User: How does a nanobody grip a patch where aromatic and aliphatic side chains lie among charges and exposed backbone? The target is the ribonuclease P protein component of Buchnera aphidicola.

Target sequence: MNKNYFFSKKLRLLNYVDINKVYKNHSFFRIKAFQMIILSRLSYLEYPRLCINISKKYIKLSCDRNRIKRLVRESFRKLQYDLIKMDYIILFTSNISNISNIILNRNLGNLWNYYVFPNY

Starting nanobody: EVQLVESGGGLVQPGGSLRLSCTASGMDGRILLMGWYRQAPGNQRELAATIFLGIVTNYADSVKGRFTISRDKNTVYLQMNSLKPEDTAVYYCHLVLARRGEALEDYWGQGTQVTVSS

Backbone model:
Amino acid sequence: MNKNYFFSKKLRLLNYVDINKVYKNHSFFRIKAFQMIILSRLSYLEYPRLCINISKKYIKLSCDRNRIKRLVRESFRKLQYDLIKMDYIILFTSNISNISNIILNRNLGNLWNYYVFPNY
Amino acid sequence: EVQLVESGGGLVQPGGSLRLSCTASGMDGRILLMGWYRQAPGNQRELAATIFLGIVTNYADSVKGRFTISRDKNTVYLQMNSLKPEDTAVYYCHLVLARRGEALEDYWGQGTQVTVSS
């Protein structure tokens, strides 16, 4: 009952130095699936952090980028206590703006599953 | 308590092979990463190889193509082929453990000596 599932400020990977550290070491902790890539880095914090990098090169309309960002944040915040406590950057390797919310949510769940604790 | 037991080091001639192993015990969390670092005299400890979640491997450029890391349950192996004198070092097992609700924690083995010399 004391847990909240808000996408609070502490869960946001914003510091440029820390973001660059994830990019520099992404080859150790890269998972690629569903036209998305998760880069991850050991942070040793007591909570996970997320940075979402959506290139205008692939997803040109701002409304589509905002929709995708919302879905990513929603999937992340709901899993925040089950995810391994790392720094994460999510990238998109193609235009996925035509993918429905249902399919995108399913794909995000499957992608995050590499980084969640098993339930038993 | 978490313990790492290393084995497989020794003296070998150039061009030879060795297989290091490291068994983790006493874990109360998920093994996120296992790997091997090495330290030659007068140098800083450097990465040799890692295996993340049992599936994603990574190698230092100096060992790529010659060393192979693998993991079976709680044991990580480093197959070292075509050994060179510059591979001479103490090799340390590295474990990163993930516990629900806690920050990640590192554990290190005591090290095993690998000497490549004629």

Model: It has to cover greasy surface without crowding it or stranding polar groups. The site spans a strand carrying the target's F29, a helix carrying Y114 and Y115, and loops around Y44, I84 and F117. All structures and binding effects here come from computation, not experiment. Numbering is sequential along each chain, with no antibody scheme. Each mutant is made from and compared with the incumbent, the best design so far.

User: Before I order L33W/I55L, does it hurt binding?

Model: Yes, predicted binding suffers. In the starting binder, L33 in CDR1 rests on the target's F29, and I55 in CDR2 on its Y114. The mutant has no reliable placement. Tryptophan may be too bulky, but the reshaped side chain at 55 could also be responsible.

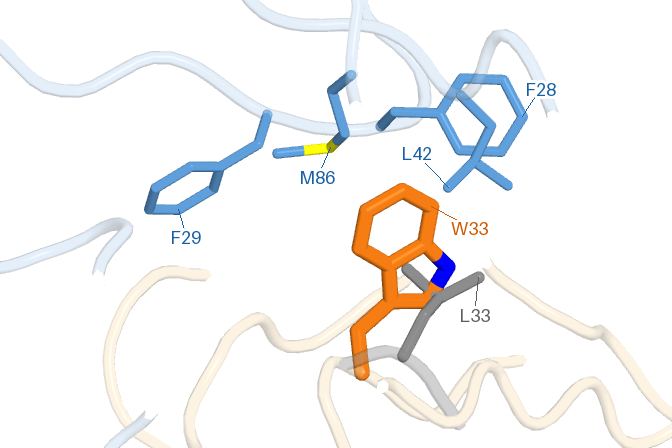
L33W near the target's F28, F29, L42 and M86, with the old side chain gray, the new one orange and target residues blue. Only one of the repeated predictions is pictured each time, with dashes for its possible hydrogen bonds; a bond that most other predictions lack is treated as absent in the text.

User: Label R99M as gain, loss or neutral.

Model: A predicted loss. R99 in CDR3 only grazes the target's F117, yet with methionine the docking becomes uncertain. So faint a contact doesn't explain the result.

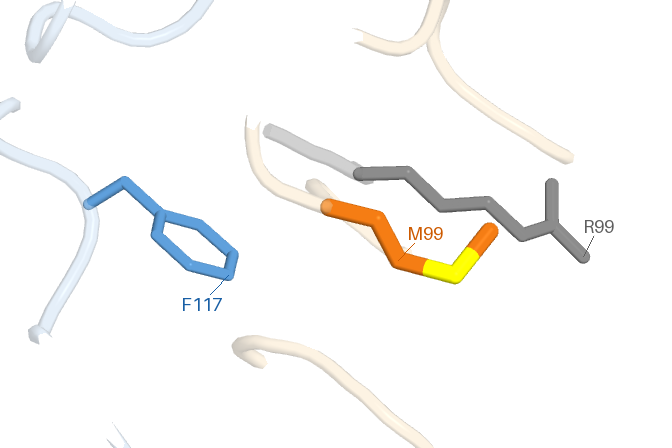
R99M beside the target's F117.

User: Tell me plainly whether L33M/E102R helps or harms.

Model: Neither, really, in the predictions, so the starting design stays. Methionine, flexible and similar to leucine in size, keeps the contact with the target's F29. Position 102 in CDR3 just brushes the target's K85 with either charge, which may be why the reversal seems tolerated.

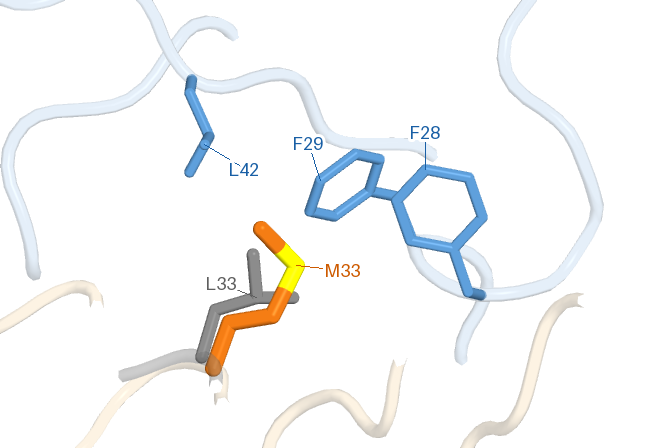
L33M with the target's F28, F29 and L42.

User: Is T50I/R99P harmful or helpful?

Model: Harmful, the model suggests. T50 in CDR2 skims the target's F28, whereas isoleucine settles against F29. Proline at 99 still grazes the target's F117. The binder's N58 gains a hydrogen bond to the backbone of target H26, but both it and framework L47 lose F28. That loss could matter, as could proline's constraint on CDR3.

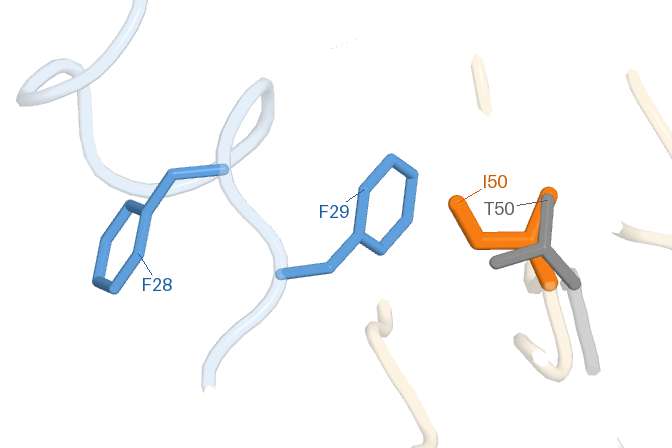
T50I beside the target's F28 and F29.

User: How does D106L look for binding?

Model: Poor; predicted binding deteriorates. D106 in CDR3 lies against the target's Y44 and hydrogen-bonds to it. Leucine's side chain cannot make that bond, and the mutant finds no dependable pose. I infer that this tyrosine needs a polar partner here.

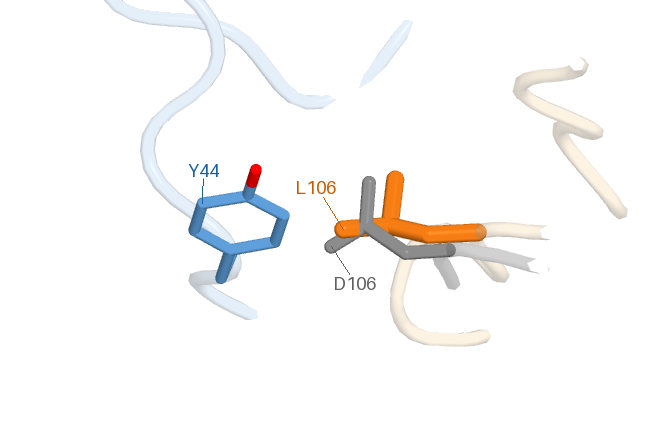
D106L next to the target's Y44.

User: Would ordering N58I/V96F cost me any binding?

Model: Yes, it is expected to. N58 in CDR2 hydrogen-bonds to the backbone of the target's S27 and leans on F28, while V96 in CDR3 meets the target's L42. The mutant cannot be placed with confidence. Isoleucine gives up a hydrogen bond and phenylalanine adds considerable bulk, but their effects can't be separated.

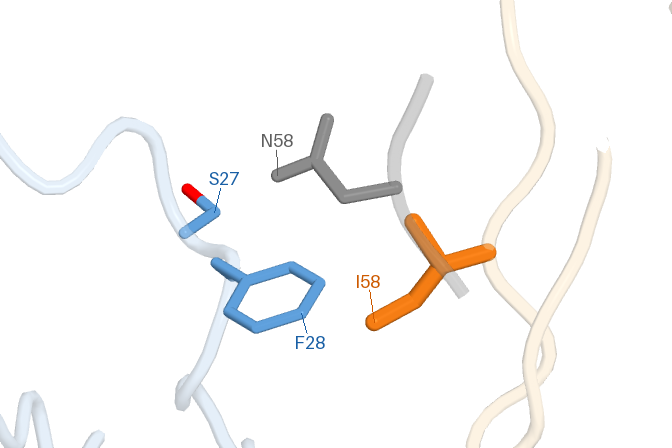
N58I near the target's S27 and F28.

User: Gain, loss or neutral for R100T?

Model: A computed loss. R100 in CDR3 forms a salt bridge with the target's D82, lies along F117 and hydrogen-bonds to the backbone of P118. With threonine, no convincing complex emerges. A short, uncharged side chain presumably cannot replace arginine's combination of reach, charge and packing surface.

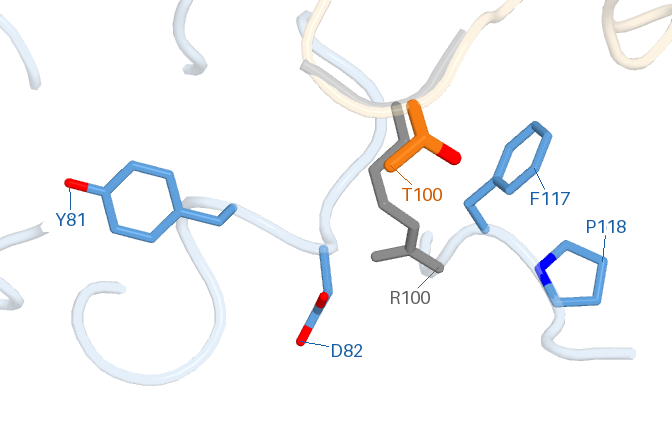
R100T among the target's Y81, D82, F117 and P118.

User: Does L53W/V96L help or harm?

Model: It harms predicted binding severely. L53 in CDR2 lightly touches the target's Y114, and V96 sits against its L42. Both replacements are larger, and the pose becomes unreliable. Crowding is plausible, although neither enlargement of V96 comes without a second mutation.

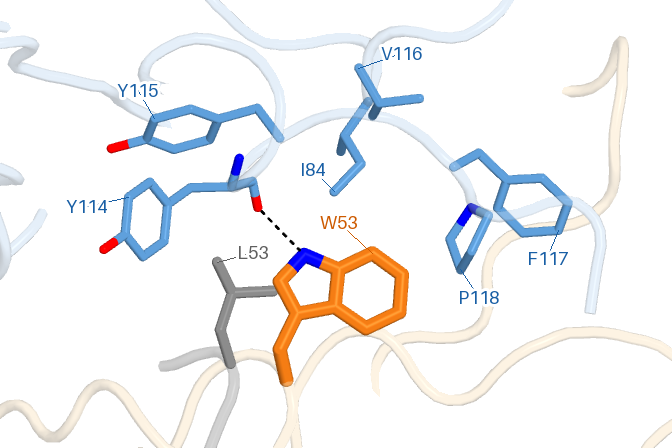
L53W near the target's I84 and its stretch from Y114 to P118.

User: Is L32P/L53N helpful or harmful?

Model: Harmful, by prediction. L32 in CDR1 nestles against the target's I84 and M86, while proline holds no lasting contact. Asparagine at 53 grazes the target's P118 instead of Y114. The binder shifts: its F52 and L104 reach target I84 and its V56 reaches I31, but its A98 leaves I84, and its R30 loses both F117 and a hydrogen bond to the V116 backbone. Removing the leucine at 32 may unseat it, though L53N could contribute.

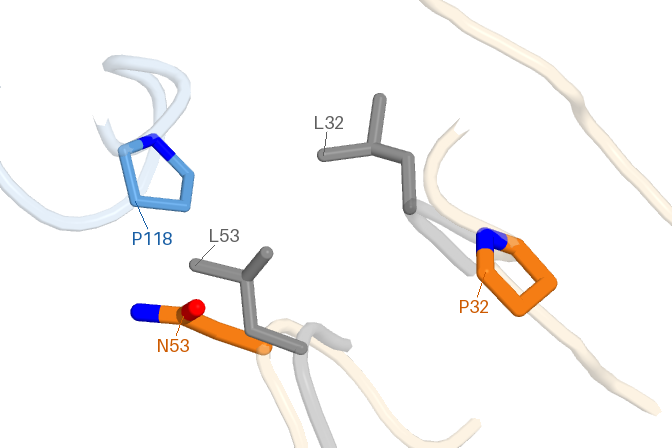
L32P/L53N with the target's P118, the old binder overlaid on the new pose.

User: How does N58L/G101L look?

Model: Promising: predicted binding improves, and this mutant becomes the incumbent. Position 58 trades its hydrogen bond to target S27 and its contact with F28 for packing against H26 and F29. Position 101 in CDR3 only skims the target's K85, before and after. The binder's L33 now reaches target L42, its V56 meets I31, and its R100 makes a backbone hydrogen bond to K85, although its L47 leaves F28. Better burial of the F29 strand may be the reason, or replacing glycine may steady CDR3.

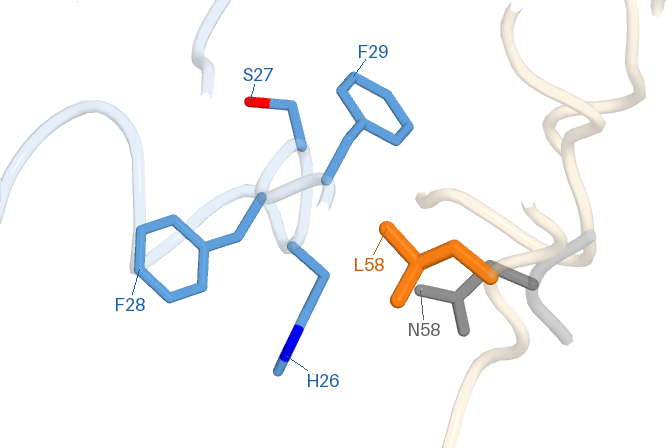
N58L along the target's H26, S27, F28 and F29.

User: Before L32W/L104W goes on the order sheet, does it hurt binding?

Model: Yes, predicted binding suffers badly. The binder's L32 fits against target I84 and M86, and its L104, in CDR3, against L42 and Y44. With tryptophans there, no trustworthy pose remains. One or both spaces are probably too tight for an indole ring.

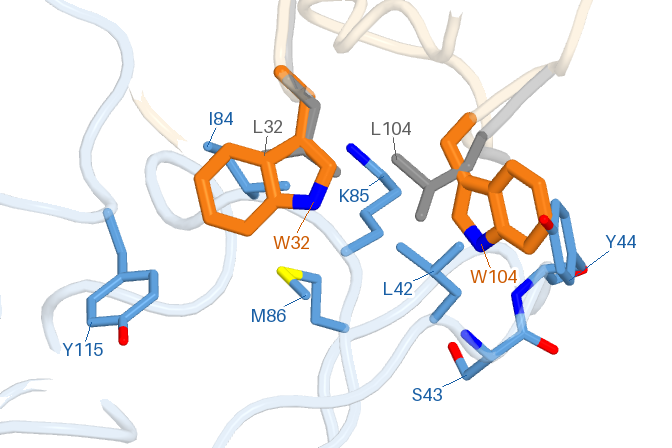
L32W/L104W overlaid on the earlier design's pose, near the target's L42, Y44, I84 and M86.

User: How would you label L32F/L104Y?

Model: A large predicted loss. These smaller rings replace the same leucines, and the docking is again uncertain. Leucine's compact, branched shape may fit where a flat ring cannot, but I can't tell which position objects.

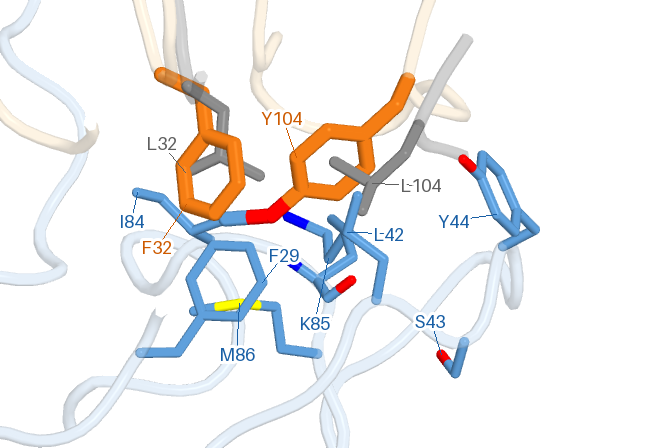
L32F/L104Y near the target's F29, L42, Y44, I84 and M86.

User: Plainly, does R99S/D106V help or harm?

Model: It harms, and the computed drop is steep. In the incumbent, R99 brushes the target's K85 and F117, while D106 bonds to its Y44. The mutant has no settled placement. Valine, like leucine before it, removes the hydrogen-bonding group, and serine may add to the damage, since R99M also fares worse alone.

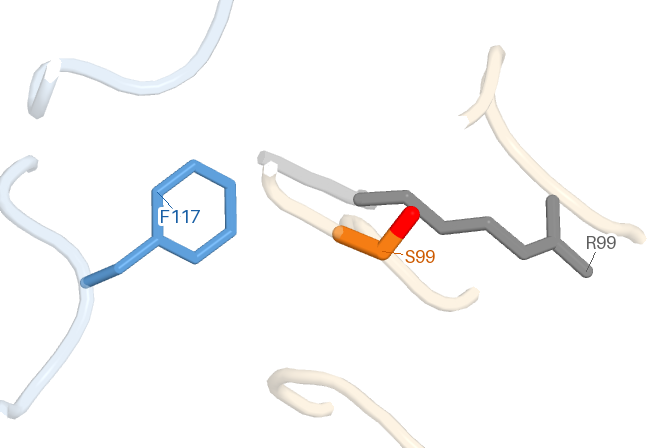
R99S beside the target's F117.

User: Is F52L/A103P harmful or helpful?

Model: Helpful, according to the predictions, so both mutations join the incumbent. In CDR2, leucine at 52 keeps phenylalanine's contacts with the target's F29 and Y115 but lets go of M86. In CDR3, proline at 103 keeps alanine's contacts with target Y44 and L45 and adds E46. The binder's V96 regains target L42 and its R100 hydrogen-bonds to the F117 backbone, while its R30 slips off F117. Proline may stiffen the loop usefully, or leucine may fit more comfortably; the credit can't be divided.

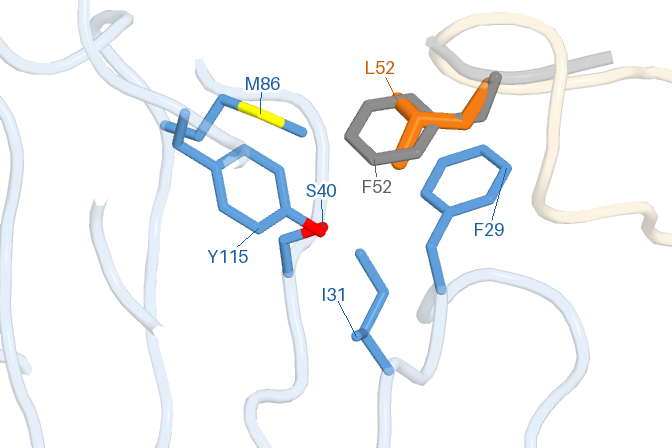
F52L among the target's F29, I31, S40, M86 and Y115.

User: How does R30K look for binding?

Model: Unremarkable, with predicted binding about unchanged, and the incumbent stays. The binder's R30, in CDR1, lies on target I84 and hydrogen-bonds to the V116 backbone. Lysine drops that bond but touches both I84 and F117. The bond therefore seems dispensable, or is offset by the added packing.

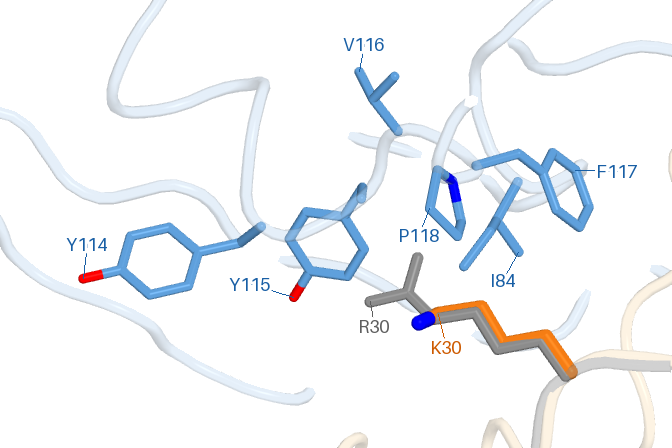
R30K near the target's I84, V116 and F117.

User: If I order L53P, will binding be hurt?

Model: Yes, the model has it falling sharply. The incumbent's L53 now rests on the target's Y115, and with proline the complex is no longer credibly placed. Proline shortens the hydrophobic reach and restricts the backbone, so it may both uncover the tyrosine and distort CDR2.

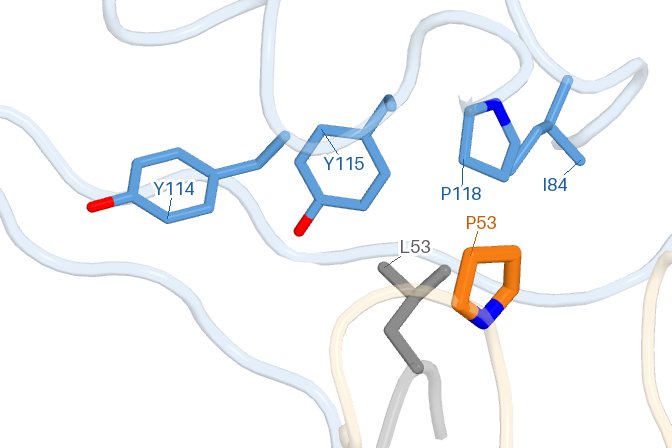
L53P near the target's I84, Y114, Y115 and P118.

User: Is I55K a gain, a loss or neutral?

Model: A modelled loss. The binder's I55 sits against the target's Y114, which lysine hardly reaches. The binder's R30 recovers target F117, but that does not compensate. The tyrosine's ring apparently prefers a compact hydrophobic neighbor to a flexible, charged one.

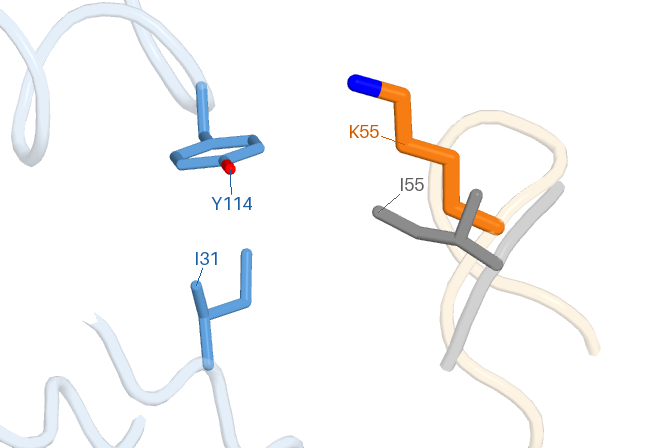
I55K beside the target's I31 and Y114.

User: Tell me whether R30F helps or harms.

Model: It helps predicted binding and becomes the incumbent. Phenylalanine gives up the hydrogen bond to the target's V116 backbone, keeps I84, and adds F117 and P118. The binder's L53 also gains target Y114. The improvement comes even though the binder's V96 leaves target L42 and its R100 loses the hydrogen bonds to the F117 and P118 backbone. Together with the neutral lysine result, this suggests that position 30 profits more from covering nonpolar surface than from charge.

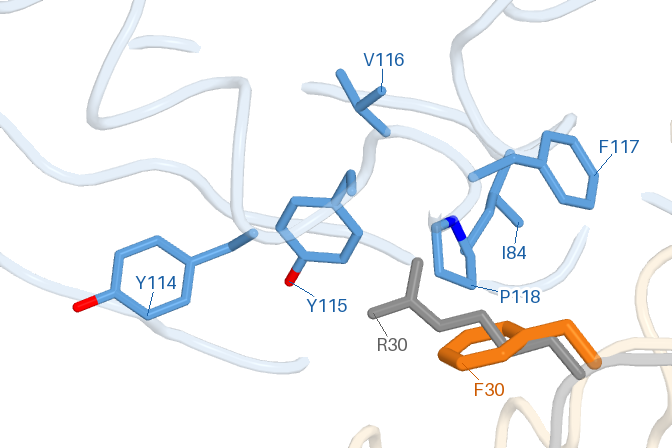
R30F with the target's I84, V116, F117 and P118.

User: Which design comes out best overall?

Model: The one carrying R30F/F52L/N58L/G101L/A103P. Its predicted binding is far better than the starting design's, and its interface is modelled with confidence.

Final sequence: EVQLVESGGGLVQPGGSLRLSCTASGMDGFILLMGWYRQAPGNQRELAATILLGIVTLYADSVKGRFTISRDKNTVYLQMNSLKPEDTAVYYCHLVLARRLEPLEDYWGQGTQVTVSS

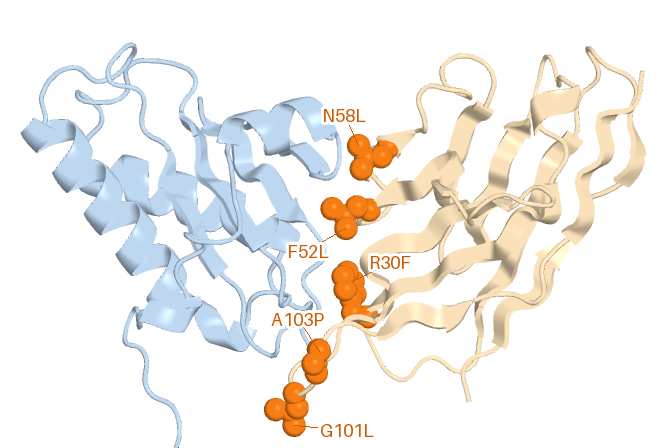
The final complex, with the target pale blue, the binder pale orange and the side chains that differ from the start as orange spheres.

User: What does this target want from a binder?

Model: The predictions favor broad hydrophobic coverage, mostly by medium-sized side chains. The binder's L33, T50, L52, V56 and L58 surround the target's F29, and its L53 and I55 cover the helix at Y114 and Y115. The binder's L32 and A98 meet target I84, while its P103 and L104 lie along the loop containing Y44. An aromatic ring is favored at binder position 30, against the target's I84, F117 and P118.

They also favor keeping particular polar partners: a long, positive side chain at binder position 100 for the target's D82, and a hydrogen-bonding one at 106 for its Y44. R99 is best retained too, though its contacts don't show why.

The changes to avoid are lysine at binder position 55, proline at 53, threonine at 100 and aliphatic replacements at 106. With less certainty, because they appear only in combinations, the predictions also disfavor proline at 32, aromatic rings at 32 and 104, tryptophan at 33 or 53, and anything larger than valine at 96.